# Fitting a minibinder to the helices of a CopG family protein

The site on this target, a ribbon-helix-helix protein of the CopG family from Enterobacterales, posed a problem of mixed chemistry. Its helices displayed leucines, isoleucines, valines and a tryptophan among charged and polar side chains. Covering hydrocarbon is generally favorable, but taking water away from a charge is costly unless a partner replaces it.

Target sequence: MSKNRQMNIRLSDADYEKIQSIASKTNRTVSELLRDHINKIAVKDSEPERIRNINLNRINANLNMIAKWVNTHKELADSLKVIELLINIERQVKEL

Starting minibinder, 82 residues: SAVEEFLEDLQSFDEEDIKKLSKEQVAALIVLIIGLTIVIKLIEKGYDSIADKLLSLLLIVAKKHFPNHPKITKSVNAIENQ

All structures and binding outcomes described here were computed rather than measured. Each mutant was made from the best binder up to that point, called the reference, and compared with it.

## 1. Lysine 41 to threonine

When binder lysine 41 was changed to threonine, predicted affinity held. Lys41, in the binder's third helix, had formed a salt bridge with target Glu90, whereas the shorter threonine rested against target Val93. The bridge was apparently dispensable, or the new contact compensated for it. The starting design remained the reference.

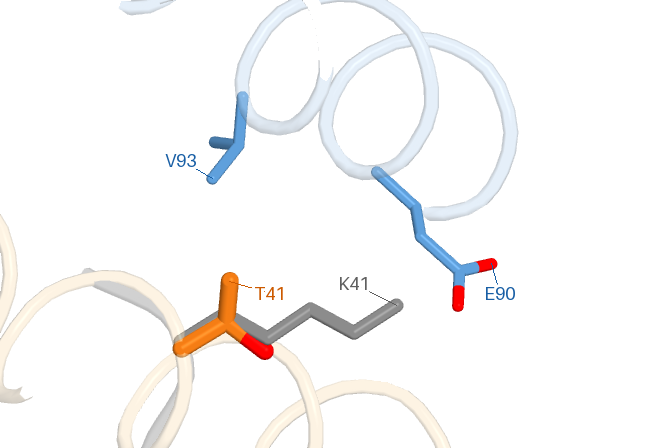
Lysine 41 to threonine, with the old side chain in gray, the new one in orange and target Glu90 and Val93 in blue. Here and below, any dashes link polar atoms that lie close in one sampled model; only those that persist from model to model count as bonds in the text.

## 2. Lysine 53 to arginine and histidine 65 to phenylalanine

In predicted binding, changing lysine 53 to arginine and histidine 65 to phenylalanine made the binder superior to the reference. Both sat in its fourth helix. Arg53 kept the contact with target Leu63 and added a hydrogen bond to target Asn64. Phe65 lay against target Trp69, which the more polar histidine had only grazed. Either change could have supplied the gain, and both were carried forward.

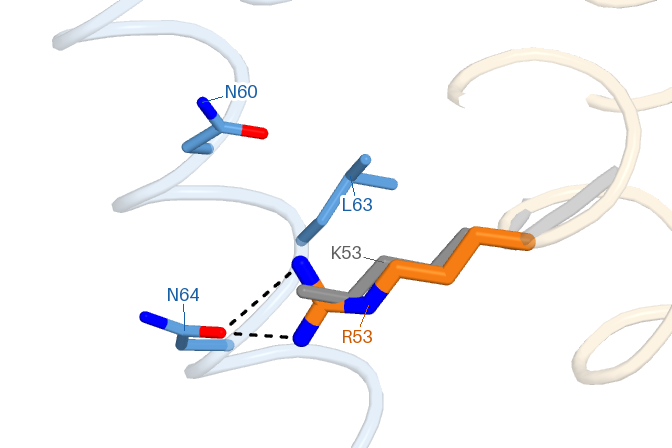
Lysine 53 to arginine, with target Asn60, Leu63 and Asn64.

## 3. Leucine 57 to glutamate

With leucine 57 changed to glutamate, the binder's modelled hold loosened. From the fourth helix, leucine had covered target Ala67 and Val70, but glutamate kept only Ala67. Placing a carboxylate on this nonpolar patch probably cost hydration as well as packing. The change was dropped.

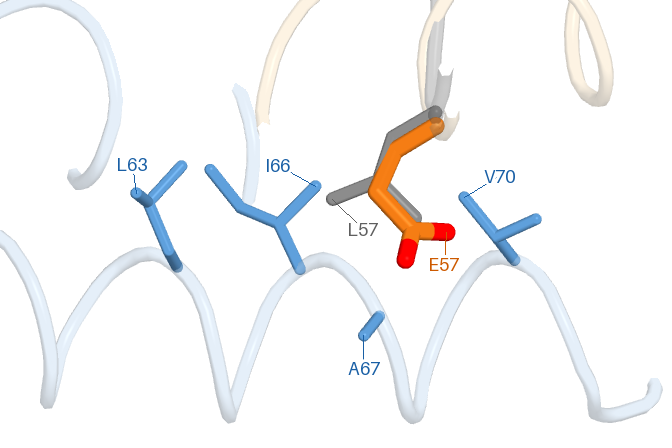
Leucine 57 to glutamate, with target Leu63, Ile66, Ala67 and Val70.

## 4. Leucine 21 to phenylalanine

Changing leucine 21 to phenylalanine left predicted affinity about where it was. Neither side chain made lasting contact with the target from this binder loop, so the ring presumably had nothing to offer the interface. The reference stood.

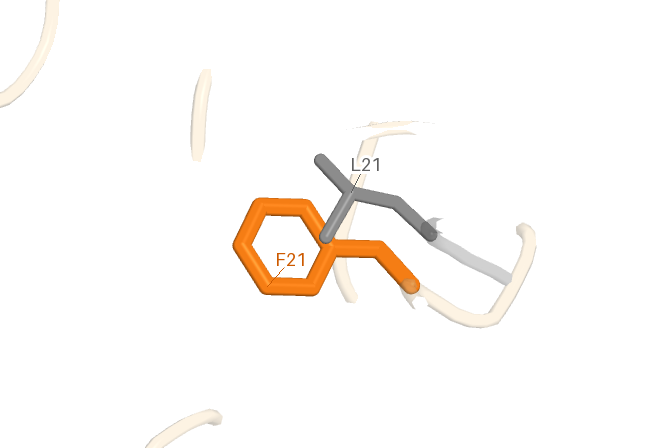
Leucine 21 to phenylalanine, with no target residue near enough to draw.

## 5. Isoleucine 38 to glutamate and isoleucine 50 to valine

Changing isoleucine 38 to glutamate and isoleucine 50 to valine made the binder inferior in predicted binding. Ile38, in the third helix, had touched target Leu86, Ile89 and Glu90. Glutamate retained only Glu90, bringing two negative charges together. Binder position 50 skimmed the target with either residue, so repulsion and lost packing at 38 seemed the likelier causes. Although binder Tyr47 gained contact with target Arg52, neither change was kept.

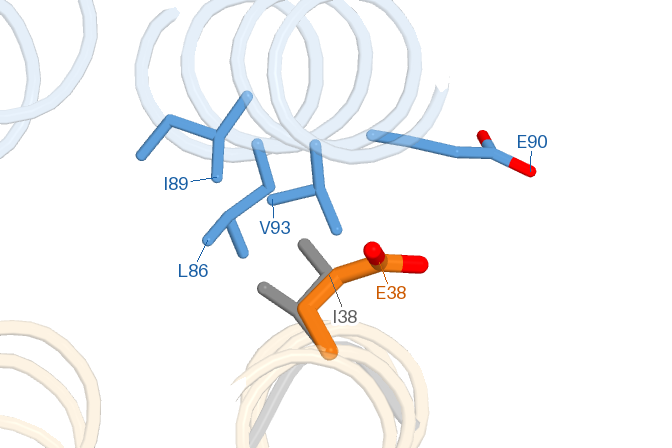
Isoleucine 38 to glutamate, with target Leu86, Ile89, Glu90 and Val93.

## 6. Glycine 35 to isoleucine and tyrosine 47 to phenylalanine

With glycine 35 changed to isoleucine and tyrosine 47 to phenylalanine, the computed hold loosened sharply. Ile35 pressed on target Leu86, which glycine had scarcely reached, and Phe47, in a loop, added target Arg52 to its contacts with Leu56 and Leu96. Binder Arg53 gained a hydrogen bond to target Asn60, while binder Val61 lost target Trp69.

These contacts did not explain so large a loss. Bulk in place of glycine may have disturbed the fit of the third helix, but that change was never made alone. Both were discarded.

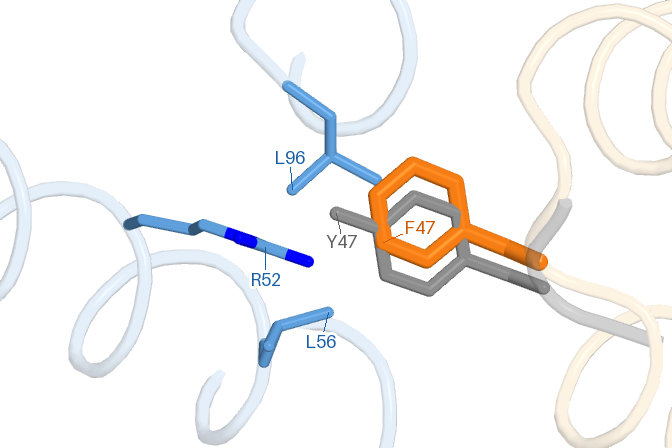
Tyrosine 47 to phenylalanine, with target Arg52, Leu56 and Leu96.

## 7. Isoleucine 38 to histidine

When isoleucine 38 was changed to histidine, predicted affinity fell steeply. The mutant could not be placed reliably on the target, so its contacts were unknown. Together with the glutamate mutant, it suggested that the patch around target Leu86 and Ile89 suited an aliphatic side chain better than a polar one. Isoleucine stayed.

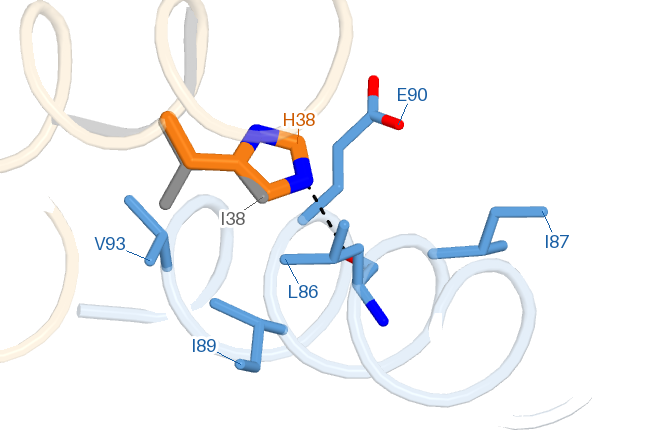
Isoleucine 38 to histidine, with target Leu86, Ile87, Ile89, Glu90 and Val93.

## 8. Valine 61 to tyrosine and phenylalanine 65 to histidine

Changing valine 61 to tyrosine and phenylalanine 65 to histidine left expected binding on par with the reference. Both positions gave up target Trp69. Instead, Tyr61 met target Val70 and hydrogen-bonded to Ser79, and His65 met target Lys74. Binder Glu24 and Val31 also picked up target Lys74 and Ser79, respectively. One set of contacts seemed to substitute for another, and the reference stood.

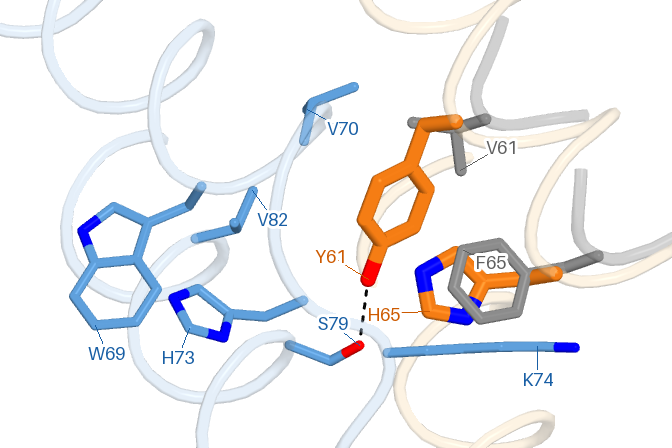
Valine 61 to tyrosine and phenylalanine 65 to histidine, with target Trp69, Val70, Lys74 and Ser79.

## 9. Valine 31 to methionine

With valine 31 changed to methionine, the predicted hold tightened. From the third helix, valine had touched target Val82, Ile83 and Leu86. Methionine kept Val82 and Leu86 and extended to target Trp69 and Ser79, although the Ile83 contact lapsed in this model and binder Val61 lost Trp69. The longer, flexible side chain probably filled this largely nonpolar space better. Met31 joined the reference.

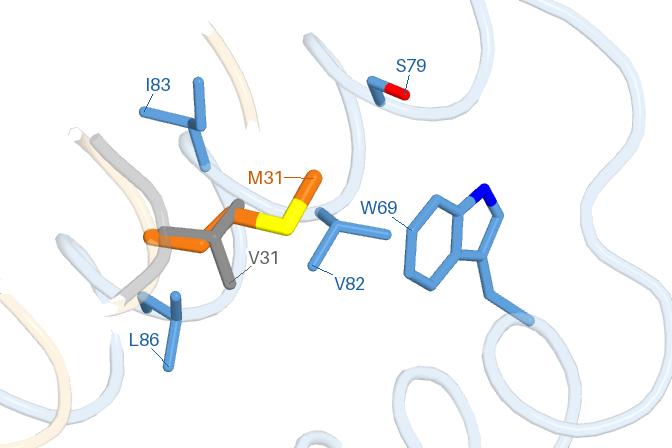
Valine 31 to methionine, with target Trp69, Ser79, Val82, Ile83 and Leu86.

## 10. Leucine 42 to alanine and tyrosine 47 to aspartate

On changing leucine 42 to alanine and tyrosine 47 to aspartate, computed affinity fell. Ala42 hardly reached target Val93, which leucine had covered, and Asp47 traded target Leu56 and Leu96 for a salt bridge with Arg52. Binder Ile38 and Lys41 picked up Val93, and binder Lys45 hydrogen-bonded to the backbone of target Lys94. These gains apparently could not repay the lost hydrophobic cover, and neither change was kept.

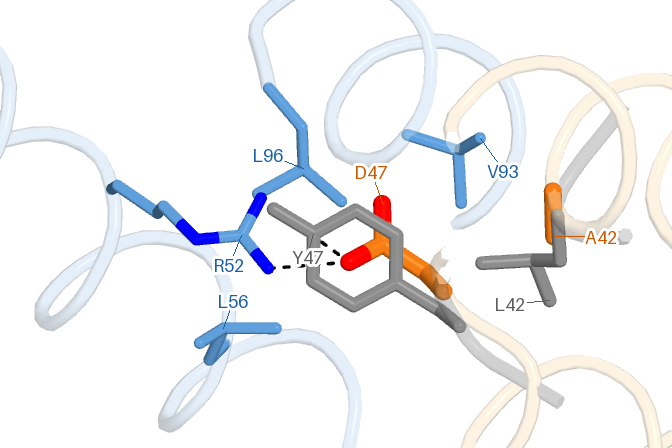
Leucine 42 to alanine and tyrosine 47 to aspartate, with target Arg52, Leu56, Val93 and Leu96.

## 11. Isoleucine 40 to valine and lysine 64 to aspartate

Changing isoleucine 40 to valine and lysine 64 to aspartate gave a binder predicted to be superior to the reference. Lys64, in the fourth helix, had touched target His73 and hydrogen-bonded to the backbone of Val70. Aspartate instead formed a salt bridge with target Lys74. Binder position 40 had no persistent target contact either way, making the charge reversal the likelier, though unproven, cause. Both changes were carried forward.

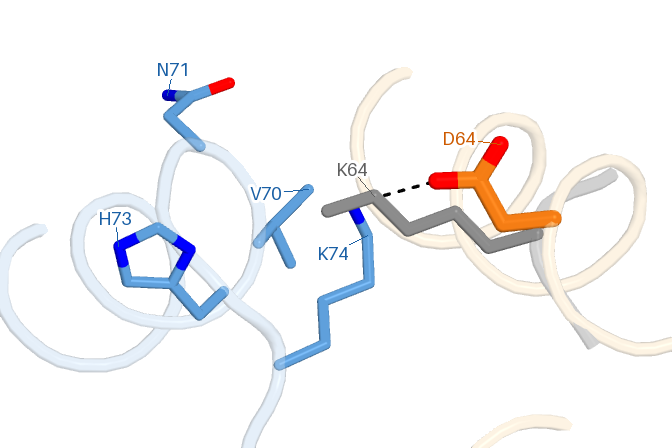
Lysine 64 to aspartate, with target Val70, Asn71, His73 and Lys74.

## 12. Methionine 31 to tryptophan

With methionine 31 changed to tryptophan, the modelled hold became far looser. In the current reference, methionine touched target Trp69, Ser79, Val82, Ile83 and Leu86. Tryptophan kept them all and added a hydrogen bond to the Ser79 backbone, so the contacts alone gave no explanation. Its large, rigid ring may have strained the fit. Methionine stayed.

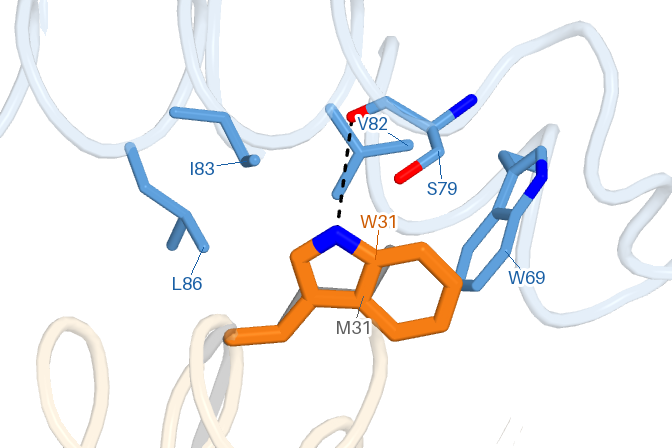
Methionine 31 to tryptophan, with target Trp69, Ser79, Val82, Ile83 and Leu86.

## 13. Isoleucine 60 to valine

When isoleucine 60 was changed to valine, expected affinity held. Both side chains reached target Val70 from the fourth helix, suggesting that isoleucine's extra carbon contributed little. The reference was retained.

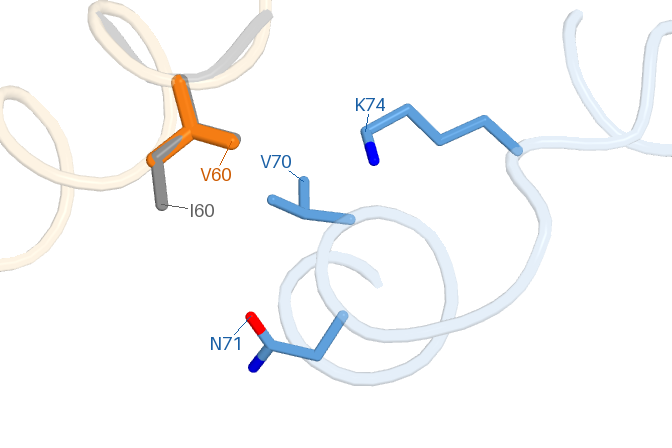
Isoleucine 60 to valine, with target Val70, Asn71 and Lys74.

## 14. Methionine 31 to isoleucine

In predicted binding, changing methionine 31 to isoleucine left the binder level with the reference. Isoleucine lost target Ser79 but kept Trp69, Val82, Ile83 and Leu86. The position therefore seemed to reward a side chain that reached Trp69, as valine had not, without tryptophan's bulk. Met31 remained.

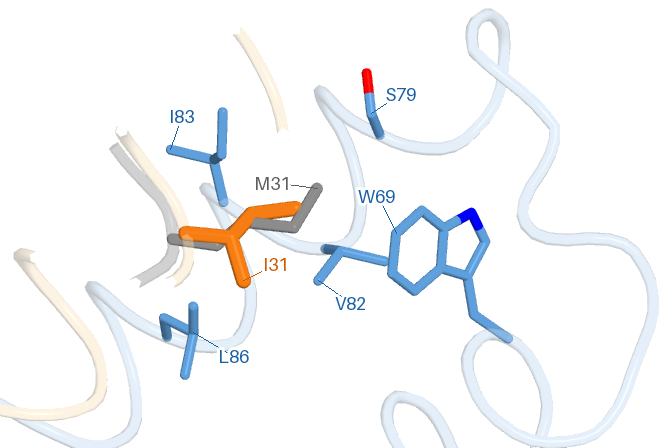
Methionine 31 to isoleucine, with target Trp69, Ser79, Val82, Ile83 and Leu86.

## 15. Alanine 27 to isoleucine

With alanine 27 changed to isoleucine, the computed hold was essentially unchanged. Either residue at this third-helix position only brushed target Leu76, Ser79 and Ile83, so the added hydrocarbon probably buried little target surface. The change was not kept.

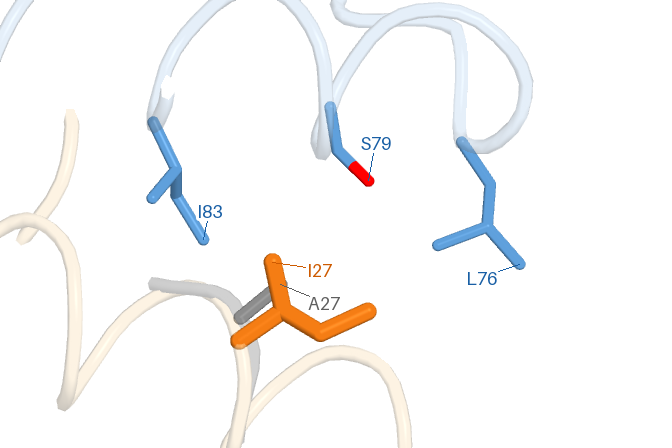
Alanine 27 to isoleucine, with target Leu76, Ser79 and Ile83.

## 16. Lysine 45 to alanine and arginine 53 to glutamate

After lysine 45 was changed to alanine and arginine 53 to glutamate, predicted affinity held. Ala45 lost lysine's packing against target Val93 and its hydrogen bonds to the backbone of Val93 and Leu96. Glu53 lost the bond to target Asn64 and only grazed Asn60 and Leu63. Such hydrogen bonds may have been worth little because water could replace them. The reference stood.

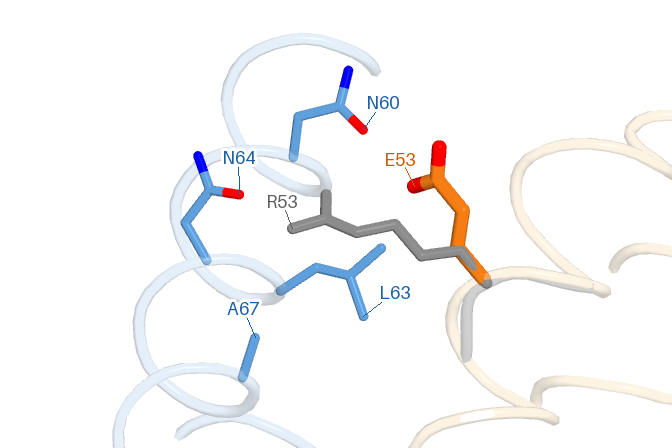
Arginine 53 to glutamate, with target Asn60, Leu63, Asn64 and Ala67.

## 17. Arginine 53 to tyrosine

Changing arginine 53 to tyrosine put the binder on par with the reference in modelled binding. Like arginine, tyrosine lay against target Leu63 and hydrogen-bonded to Asn64, plausibly because both offer a nonpolar stretch with a polar tip. Arginine was retained.

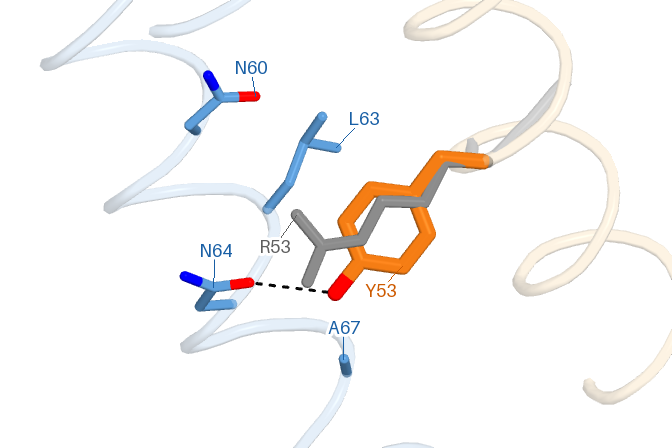
Arginine 53 to tyrosine, with target Asn60, Leu63, Asn64 and Ala67.

## 18. Lysine 41 to arginine and phenylalanine 65 to tyrosine

With lysine 41 changed to arginine and phenylalanine 65 to tyrosine, the predicted hold loosened. Arg41 preserved the salt bridge with target Glu90 and avoided lysine's close approach to target Lys94, while Tyr65 still touched target Trp69 and Lys74. Binder Lys45 lost its bond to the backbone of target Leu96, but that loss had been tolerated in mutant 16. The contacts left the decline unexplained, and both changes were dropped.

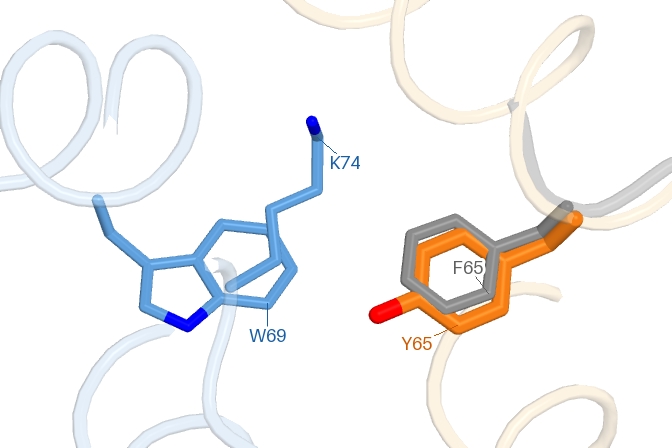
Phenylalanine 65 to tyrosine, with target Trp69 and Lys74.

## 19. Leucine 42 to methionine and tyrosine 47 to tryptophan

When leucine 42 was changed to methionine and tyrosine 47 to tryptophan, computed affinity held. Met42 still covered target Val93, and Trp47 kept target Leu56 and Leu96 while adding Arg52. Binder Lys45 again lost its bond to Leu96. Unlike alanine and aspartate, this pair preserved the hydrophobic cover, which probably explained the tolerance. The reference stood.

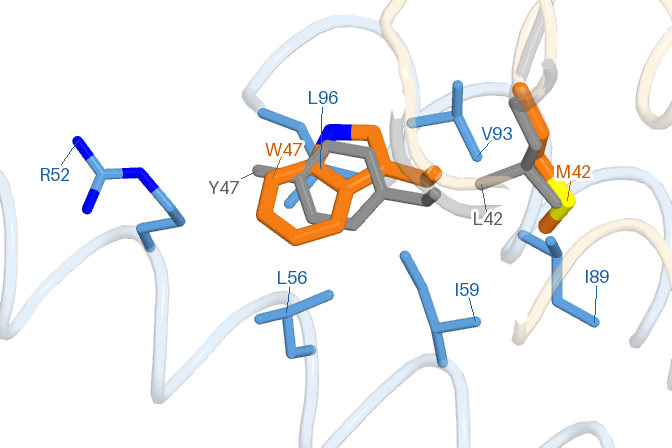
Leucine 42 to methionine and tyrosine 47 to tryptophan, with target Arg52, Leu56, Val93 and Leu96.

## What the target wanted

The best design was mutant 11, predicted to bind far better than the start. It carried valine 31 to methionine, isoleucine 40 to valine, lysine 53 to arginine, lysine 64 to aspartate and histidine 65 to phenylalanine.

Final sequence: SAVEEFLEDLQSFDEEDIKKLSKEQVAALIMLIIGLTIVVKLIEKGYDSIADRLLSLLLIVAKDFFPNHPKITKSVNAIENQ

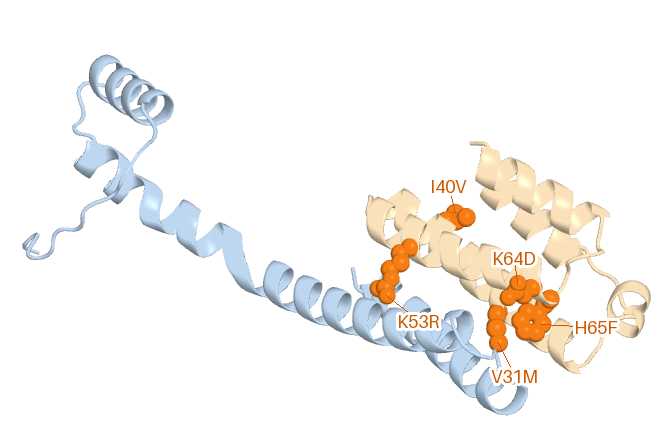
The final complex, with the target in pale blue, the binder in pale orange and side chains that differ from the start as orange spheres.

The predictions favored a well-fitted hydrophobic face on the binder's third and fourth helices. That meant methionine or isoleucine at 31 between target Trp69 and Leu86, isoleucine at 38 against target Leu86 and Ile89, and leucine at 57 over target Ala67 and Val70. Paired changes, which were harder to interpret, supported large hydrophobic or aromatic residues at binder positions 42 and 47, phenylalanine at 65 beside target Trp69, and aspartate at 64 opposite target Lys74.

Binder positions 21, 27, 45, 53 and 60 tolerated the alternatives tried. The predictions argued against polar residues at 38, glutamate at 57 and tryptophan at 31, and, less certainly, against adding bulk at 35 or trading the hydrophobic cover at 42 and 47 for a salt bridge.